# Mutating an antibody Fv against a bacterial glutaredoxin-like protein

The starting design is an antibody Fv that sits across loops and helices of a bacterial glutaredoxin-like protein. Both the structures and the effects on binding are computed, not measured, so they may be mistaken.

Target: MAELTLYKFDTCPFCRKVMAYIDEAWPKDKPIAYRDVRREADAYDELLRIGGMTQVPCLVIDGVPLYESDDIVAWLAAHKDE

Starting design: VH: EVQLVESGGGLVQPGGSLRLSCAASGFTLGNYEIHWVRQAPGKGLEWVAYIGELAVDISYADSVKGRFTISADTSKNTAYLQMNSLRAEDTAVYYCARQEKPNTADYSFAYWGQGTLVTVSS VL: DIQMTQSPSSLSASVGDRVTITCRASQSIGNRLAWYQQKPGKAPKLLIYSARLLQSGVPSRFSGSRSGTDFTLTISSLQPEDFATYYCQQDFNFPLTFGQGTKVEIK

In silico complex, binder last:
Amino acid sequence: MAELTLYKFDTCPFCRKVMAYIDEAWPKDKPIAYRDVRREADAYDELLRIGGMTQVPCLVIDGVPLYESDDIVAWLAAHKDE
Amino acid sequence: EVQLVESGGGLVQPGGSLRLSCAASGFTLGNYEIHWVRQAPGKGLEWVAYIGELAVDISYADSVKGRFTISADTSKNTAYLQMNSLRAEDTAVYYCARQEKPNTADYSFAYWGQGTLVTVSS
Amino acid sequence: DIQMTQSPSSLSASVGDRVTITCRASQSIGNRLAWYQQKPGKAPKLLIYSARLLQSGVPSRFSGSRSGTDFTLTISSLQPEDFATYYCQQDFNFPLTFGQGTKVEIK
Repeated sequence: MAELTLYKFDTCPFCRKVMAYIDEAWPKDKPIAYRDVRREADAYDELLRIGGMTQVPCLVIDGVPLYESDDIVAWLAAHKDE
Repeated sequence: EVQLVESGGGLVQPGGSLRLSCAASGFTLGNYEIHWVRQAPGKGLEWVAYIGELAVDISYADSVKGRFTISADTSKNTAYLQMNSLRAEDTAVYYCARQEKPNTADYSFAYWGQGTLVTVSS
Repeated sequence: DIQMTQSPSSLSASVGDRVTITCRASQSIGNRLAWYQQKPGKAPKLLIYSARLLQSGVPSRFSGSRSGTDFTLTISSLQPEDFATYYCQQDFNFPLTFGQGTKVEIK
């Protein structure tokens, strides 16, 4: 059971794609923590530290960053039943 | 090639109006946040306003609130800054600017236009 | 509003010199700071974002660092094309604000 954190900001179109997938298809009993990188200074600094850049969405899976909204959605789809 | 080209500057009397245009090429303007930044002659840079994707997120510097209106026409790939009730202190070169990518957390401006001069003088 | 205070206001330097420009934020802004270069009659050019990240196409002689609310732009070996005015900009809160600029002139 992986620890999942999604770094995002609300107006980002690629972040909205990932968040819409989670809302529609991800099991509600499998938590994903959301961190808003524009509203939370600590989240911005965490994104820089873990990912090395300011790009979002970034899904951090047990401390390992995964970028690109299509790759994030594919990962979630492959792991939703685990 | 990404380009931003400002136009619409000129000489105007105090209390007058101008509309600036920021024509985008090489990218779809509606996918990006567009910012206006101005620079008074011999002075530093001052952020003025931005319009986000879908024109839902809009913000203004206090010095221009109520007088300036930012908008975009995605069919023309162009952003606008409508400037009303102009004052002498609005005299500046006006730049439009864009971030490197639409999905970065920072508000750093990788692309700038050449600027258009607005002079507000009696 | 967050005030950004640059120092020095101007400096004279020779080609090959190491140049350091500082910028102080009036409150904590984390790493939310950019550096720009501007030449007369031209738009600003982004050098550094997020305090330390080098913008694509910018030479590696440019670097940024942070200590608390103090930020530093360093040019390791000044080149003829580096004579310009440099601005810092915070992007932590609206309104976005710039330092007053540092003019780097040929000695």

Numbering runs sequentially along each chain. CDR-H3 supplies most of the interface: heavy-chain N103 and A105 form backbone-to-backbone hydrogen bonds with target V56 and T54, while heavy-chain Y107 lies against target R38. That arginine also makes a salt bridge with heavy-chain E33. The light chain covers the target's helical residues A41, Y44, D45 and L48.

## Round 1: heavy-chain E33P and D106N, light-chain R32I

This variant ranks far worse than the start, and the model cannot place it reliably. Originally, heavy-chain E33 pairs with target R38, heavy-chain D106 hydrogen-bonds to target T54, and light-chain R32 bonds to the target V37 backbone. Disturbing these together could explain the drop, as could proline distorting CDR-H1.

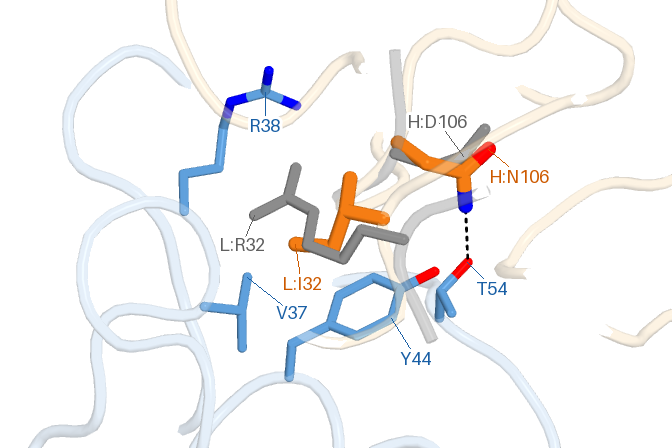
Heavy-chain D106N and light-chain R32I near target V37, R38, Y44 and T54, with old side chains gray, new ones orange and target residues blue. Throughout, dashed lines are the polar contacts of just the one model drawn; the text goes by what most predictions agree on, which may be fewer bonds.

## Round 2: light-chain R32S and S50H

Predicted affinity falls. Light-chain S32 gives up arginine's contacts with target V37 and Y44, probably because it is too short. Light-chain H50 rests against Y44 and hydrogen-bonds to target D45, but loses serine's bond to Y44 and its contact with target L48. Thinner coverage of this helix is a plausible cost.

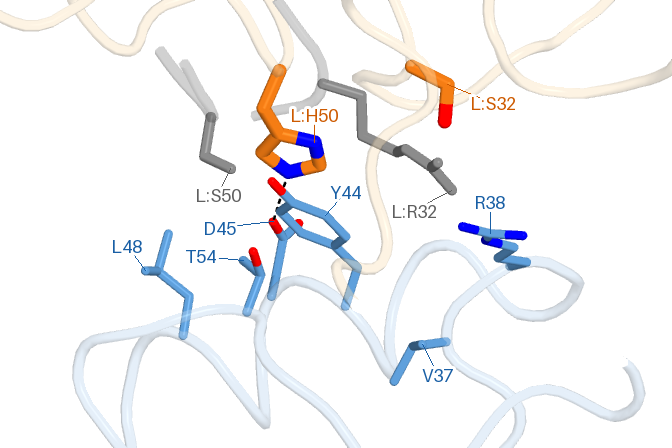
Light-chain S50H and R32S beside target V37, R38, Y44, D45, L48 and T54.

## Round 3: heavy-chain L54F, light-chain R32K

The pair is expected to hurt. Heavy-chain F54 leans on target P13, whereas leucine only grazed target R16. Light-chain K32 keeps its charge and its contact with target Y44, but not the bond to target V37. CDR-H3 also loses hydrogen bonds to target V56 and R38, which may outweigh its new contacts with target C12 and Q55.

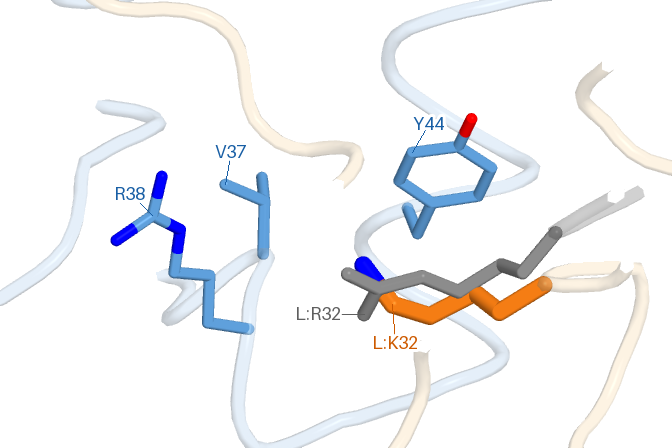
Light-chain R32K with target V37, R38 and Y44.

## Round 4: heavy-chain L54E and K101R

The ranking is about the same, so the start remains the best design so far. Heavy-chain E54 turns a marginal contact with target R16 into a salt bridge, while heavy-chain R101, like lysine, only brushes target Q55. The contacts do not explain why the new charge pair brings no gain.

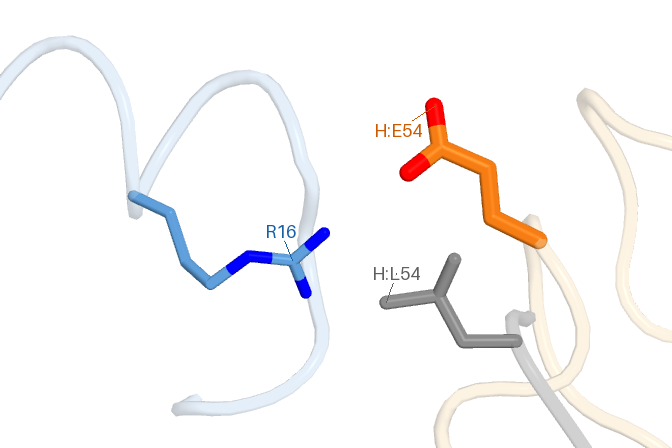
Heavy-chain L54E and target R16.

## Round 5: heavy-chain D57Y and P102F, light-chain G30N

This is expected to be a weaker binder. Yet each new side chain adds contact: heavy-chain Y57 reaches target R39, heavy-chain F102 covers target P13 as well as F14, and light-chain N30 hydrogen-bonds to target D45. Losses elsewhere may offset that, since heavy-chain A105 no longer bonds to target R38, nor light-chain N31 to D45.

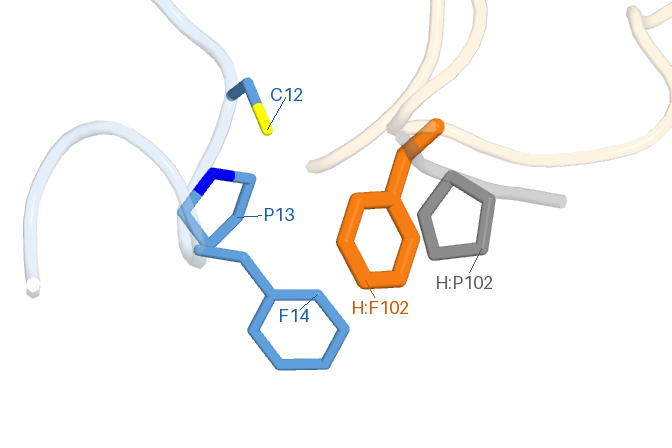
Heavy-chain P102F next to target C12, P13 and F14.

## Round 6: heavy-chain E33H, D106M and Y107D

By the model, this variant is less likely to bind. The salt bridge to target R38 moves from heavy-chain position 33 to 107, and heavy-chain M106 makes only glancing contact with target Y44 and T54, where aspartate sat snugly. The Fv shifts too, suggesting that a charge partner supplied from elsewhere is not an equal substitute.

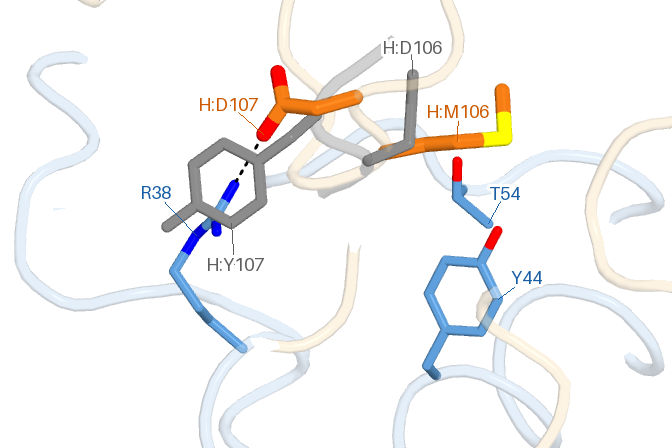
Heavy-chain D106M and Y107D with target R38, Y44 and T54.

## Round 7: heavy-chain A105R and Y107R

Predicted affinity falls sharply, and no dependable binding arrangement emerges. Heavy-chain A105 normally tucks against target V37 and Y44 while its backbone bonds to target R38 and T54, so arginine probably lacks room. Heavy-chain R107 also puts positive charge where tyrosine met R38, and the two effects cannot be separated here.

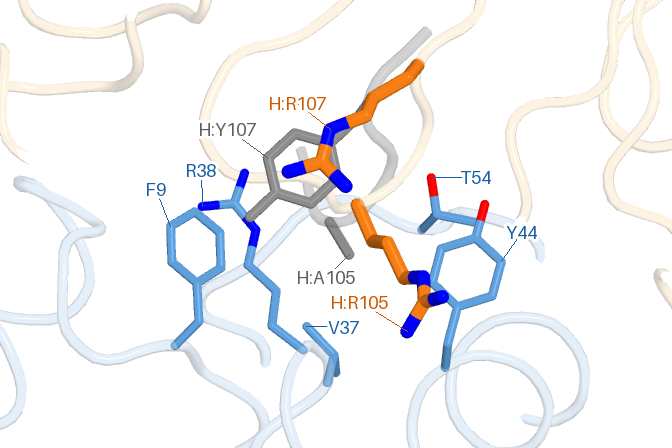
Heavy-chain A105R and Y107R among target F9, V37, R38, Y44 and T54.

## Round 8: heavy-chain N103T, T104N and Y107R

Predicted affinity is essentially unchanged, and the mutations are not kept. Heavy-chain T103 and N104 preserve the backbone bonds to target V56 and R38, which may be why they are tolerated. Heavy-chain R107 loses tyrosine's hydrogen bond but still lies against R38. Arginines can stack their flat ends despite sharing a charge.

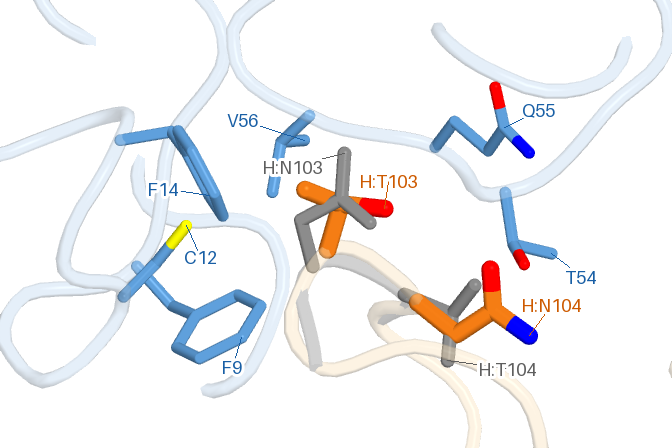
Heavy-chain N103T and T104N near target F9, C12, F14, T54, Q55 and V56.

## Round 9: heavy-chain G30Y and L54D

These mutations are expected to help, and both carry forward into the best design so far. Heavy-chain D54 makes a salt bridge with target R16, which leucine hardly reached, and heavy-chain K101 gains a hydrogen bond to target Q55. Heavy-chain position 30 has no consistent target contact before or after.

The bridge is a tempting explanation, but glutamate made one in round 4 without a gain. Aspartate's shorter reach may fit better, or the accompanying mutations may account for the difference.

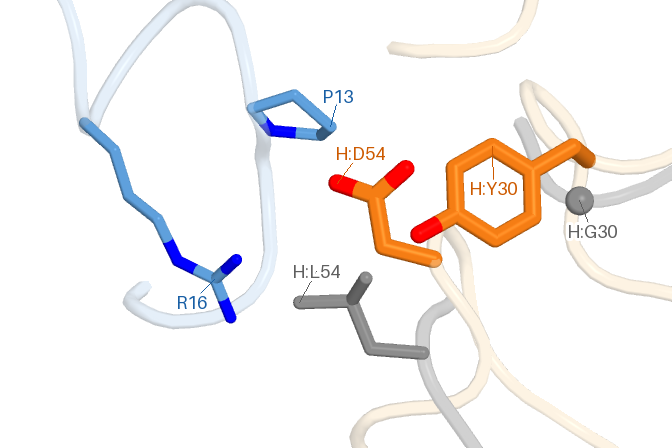
Heavy-chain L54D and G30Y with target P13 and R16.

## Round 10: heavy-chain G52L and P102R, light-chain S50A

Predicted affinity rises over the round 9 design, and all three mutations are kept. Heavy-chain L52 reaches target T11, which glycine did not, and heavy-chain A55 joins it. Heavy-chain R102 lies along target P13, replacing proline's now faint contact with target F14. Light-chain A50 stays against target L48, while heavy-chain D106 takes over hydrogen bonding to target Y44. Broader packing around T11 and P13 plausibly contributes.

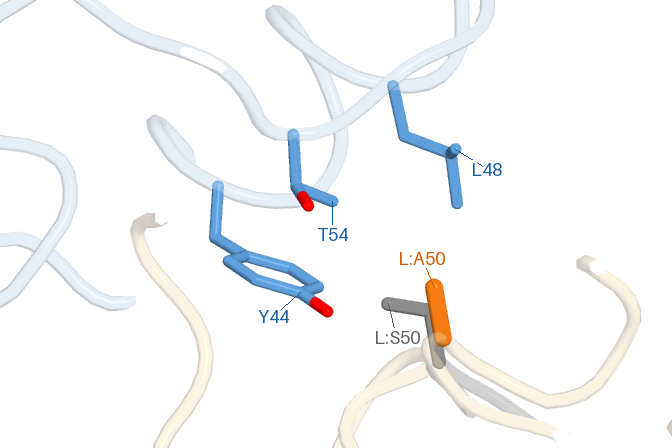
Light-chain S50A beside target Y44, L48 and T54.

## Round 11: heavy-chain D54N, light-chain L53M

The result ranks worse than the round 10 design. Heavy-chain N54 is about the size of aspartate but uncharged, and the salt bridge to target R16 disappears. Light-chain M53 meets target L48 as leucine did, so the lost charge is the likelier cause.

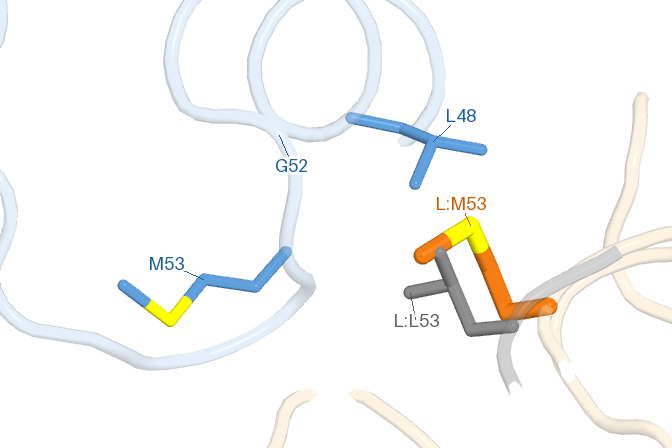
Light-chain L53M near target L48, G52 and M53.

## Round 12: heavy-chain N103Y, light-chain Y49S and L53A

A much weaker binder is expected. Heavy-chain Y103 spreads over target C12, P13 and F14 and keeps its backbone pairing with target V56, but loses asparagine's side-chain bond there. The shortened light-chain residues no longer reach target T54 and L48. Heavy-chain contacts with target R16, T11 and Q55 also vanish, so the damage seems to extend beyond the mutated sites.

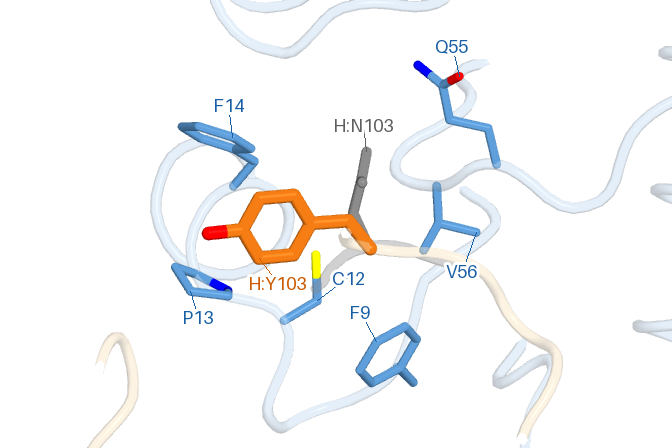
Heavy-chain N103Y among target F9, C12, P13, F14, Q55 and V56.

## Round 13: light-chain R32Q and A50S

Together these are expected to hurt. Light-chain Q32 stays against target Y44 without arginine's bond to target V37. Light-chain S50 regains its hydrogen bond to Y44, but heavy-chain D106 loses its own, along with its packing against target T54. The two may compete for that tyrosine. A backbone bond from light-chain N31 to target D45 goes as well.

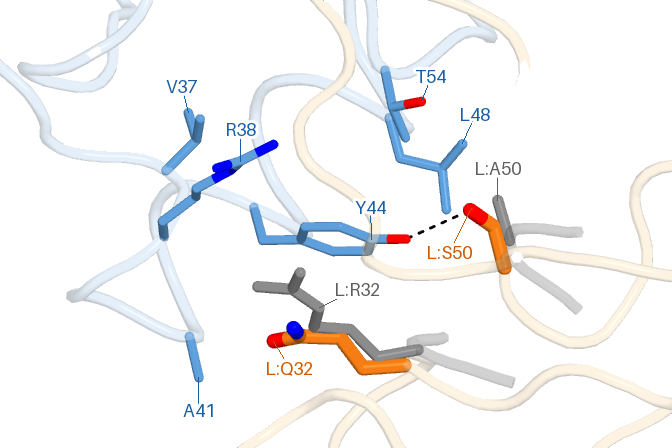
Light-chain A50S and R32Q with target V37, R38, A41, Y44, L48 and T54.

## Round 14: heavy-chain K101P, light-chain A50P and F92V

The model finds this variant far less likely to bind and gives it no trustworthy placement. The replaced residues contacted target Q55, L48 and A41, respectively. Proline restricts the backbone and could reshape both affected loops, while valine may be too short to reach A41.

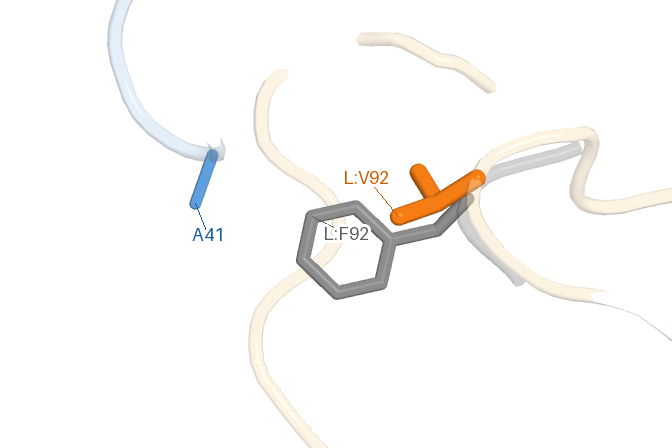
Light-chain F92V beside target A41, with the variant laid onto the earlier design's pose.

## Round 15: heavy-chain A55G and Y107S, light-chain G30M

This combination ranks far below the best design so far. Heavy-chain G55 loses contact with target T11, and heavy-chain S107 trades packing against target R38 for a hydrogen bond. Light-chain M30 gains contact with target A41, D42 and D45, apparently without compensating. The target R16 bridge also switches from heavy-chain D54 to E53, and CDR-H3 loses contacts with target Q55 and P13, suggesting an unfavorable rearrangement.

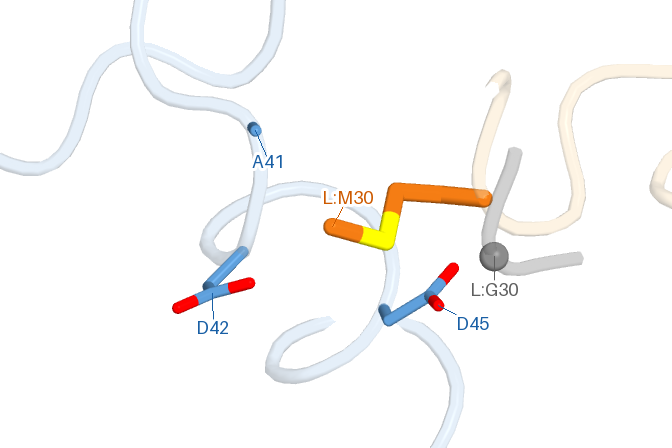
Light-chain G30M next to target A41, D42 and D45.

## Round 16: heavy-chain T104N and Y107R, light-chain R32Q

This variant is expected to be a stronger binder than the round 10 design, and its mutations are kept. Heavy-chain N104 retains the backbone bond to target R38, heavy-chain R107 replaces tyrosine against that arginine, and light-chain Q32 stays on target Y44.

The contacts do not explain the gain: hydrogen bonds to target T54, V37 and Y44 are lost, and like charges sit close together. Each mutation appeared earlier in a variant that did not improve, so their effects seem to depend on context.

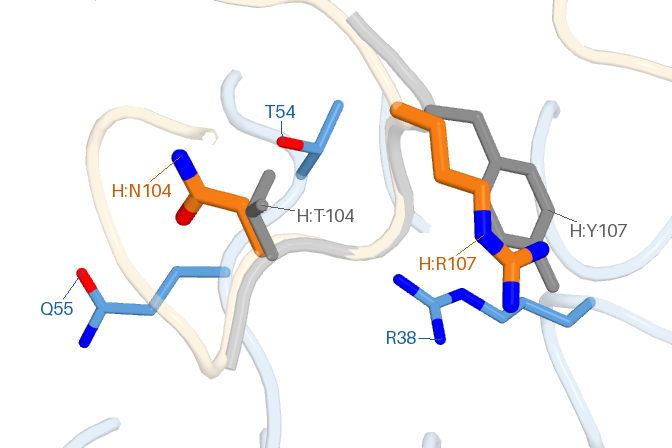
Heavy-chain T104N and Y107R near target R38, T54 and Q55.

## The resulting design and what the target wants

The round 16 design is the best overall, ranking far better than the start with a confidently predicted interface. It carries heavy-chain G30Y, G52L, L54D, P102R, T104N and Y107R, plus light-chain R32Q and S50A.

Final design: VH: EVQLVESGGGLVQPGGSLRLSCAASGFTLYNYEIHWVRQAPGKGLEWVAYILEDAVDISYADSVKGRFTISADTSKNTAYLQMNSLRAEDTAVYYCARQEKRNNADRSFAYWGQGTLVTVSS VL: DIQMTQSPSSLSASVGDRVTITCRASQSIGNQLAWYQQKPGKAPKLLIYAARLLQSGVPSRFSGSRSGTDFTLTISSLQPEDFATYYCQQDFNFPLTFGQGTKVEIK

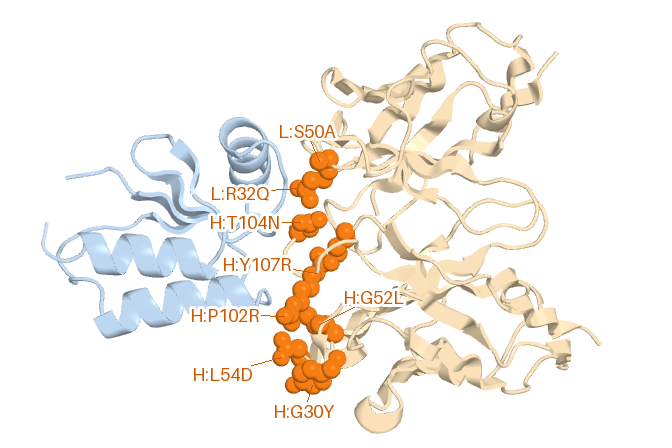
The whole final complex, with the target pale blue, the binder pale orange and side chains that differ from the start as orange spheres.

Mutations always came in groups, so preferences at single positions are inferences. The predictions favor a CDR-H3 whose backbone pairs with target T54 and V56, with a compact polar residue at heavy-chain 103, alanine at 105 and aspartate at 106. Around target R38, they favor heavy-chain E33 as the charge partner and a large side chain, tyrosine or arginine, at 107.

Further out on the heavy chain, they favor D54 facing target R16, nonpolar L52 and A55 against target T11, K101 reaching target Q55, and R102 along target P13 and F14. On the light chain, nonpolar A50 and L53 suit target L48, F92 covers target A41, and position 32 should reach target Y44, though reach alone is not enough.

The predictions disfavor combinations that put proline into these contact loops, add bulk at heavy-chain 103 or 105, remove the acids at heavy-chain 33, 54 or 106, or trim side chains out of reach of the target. Extra contacts count for little when they displace established ones.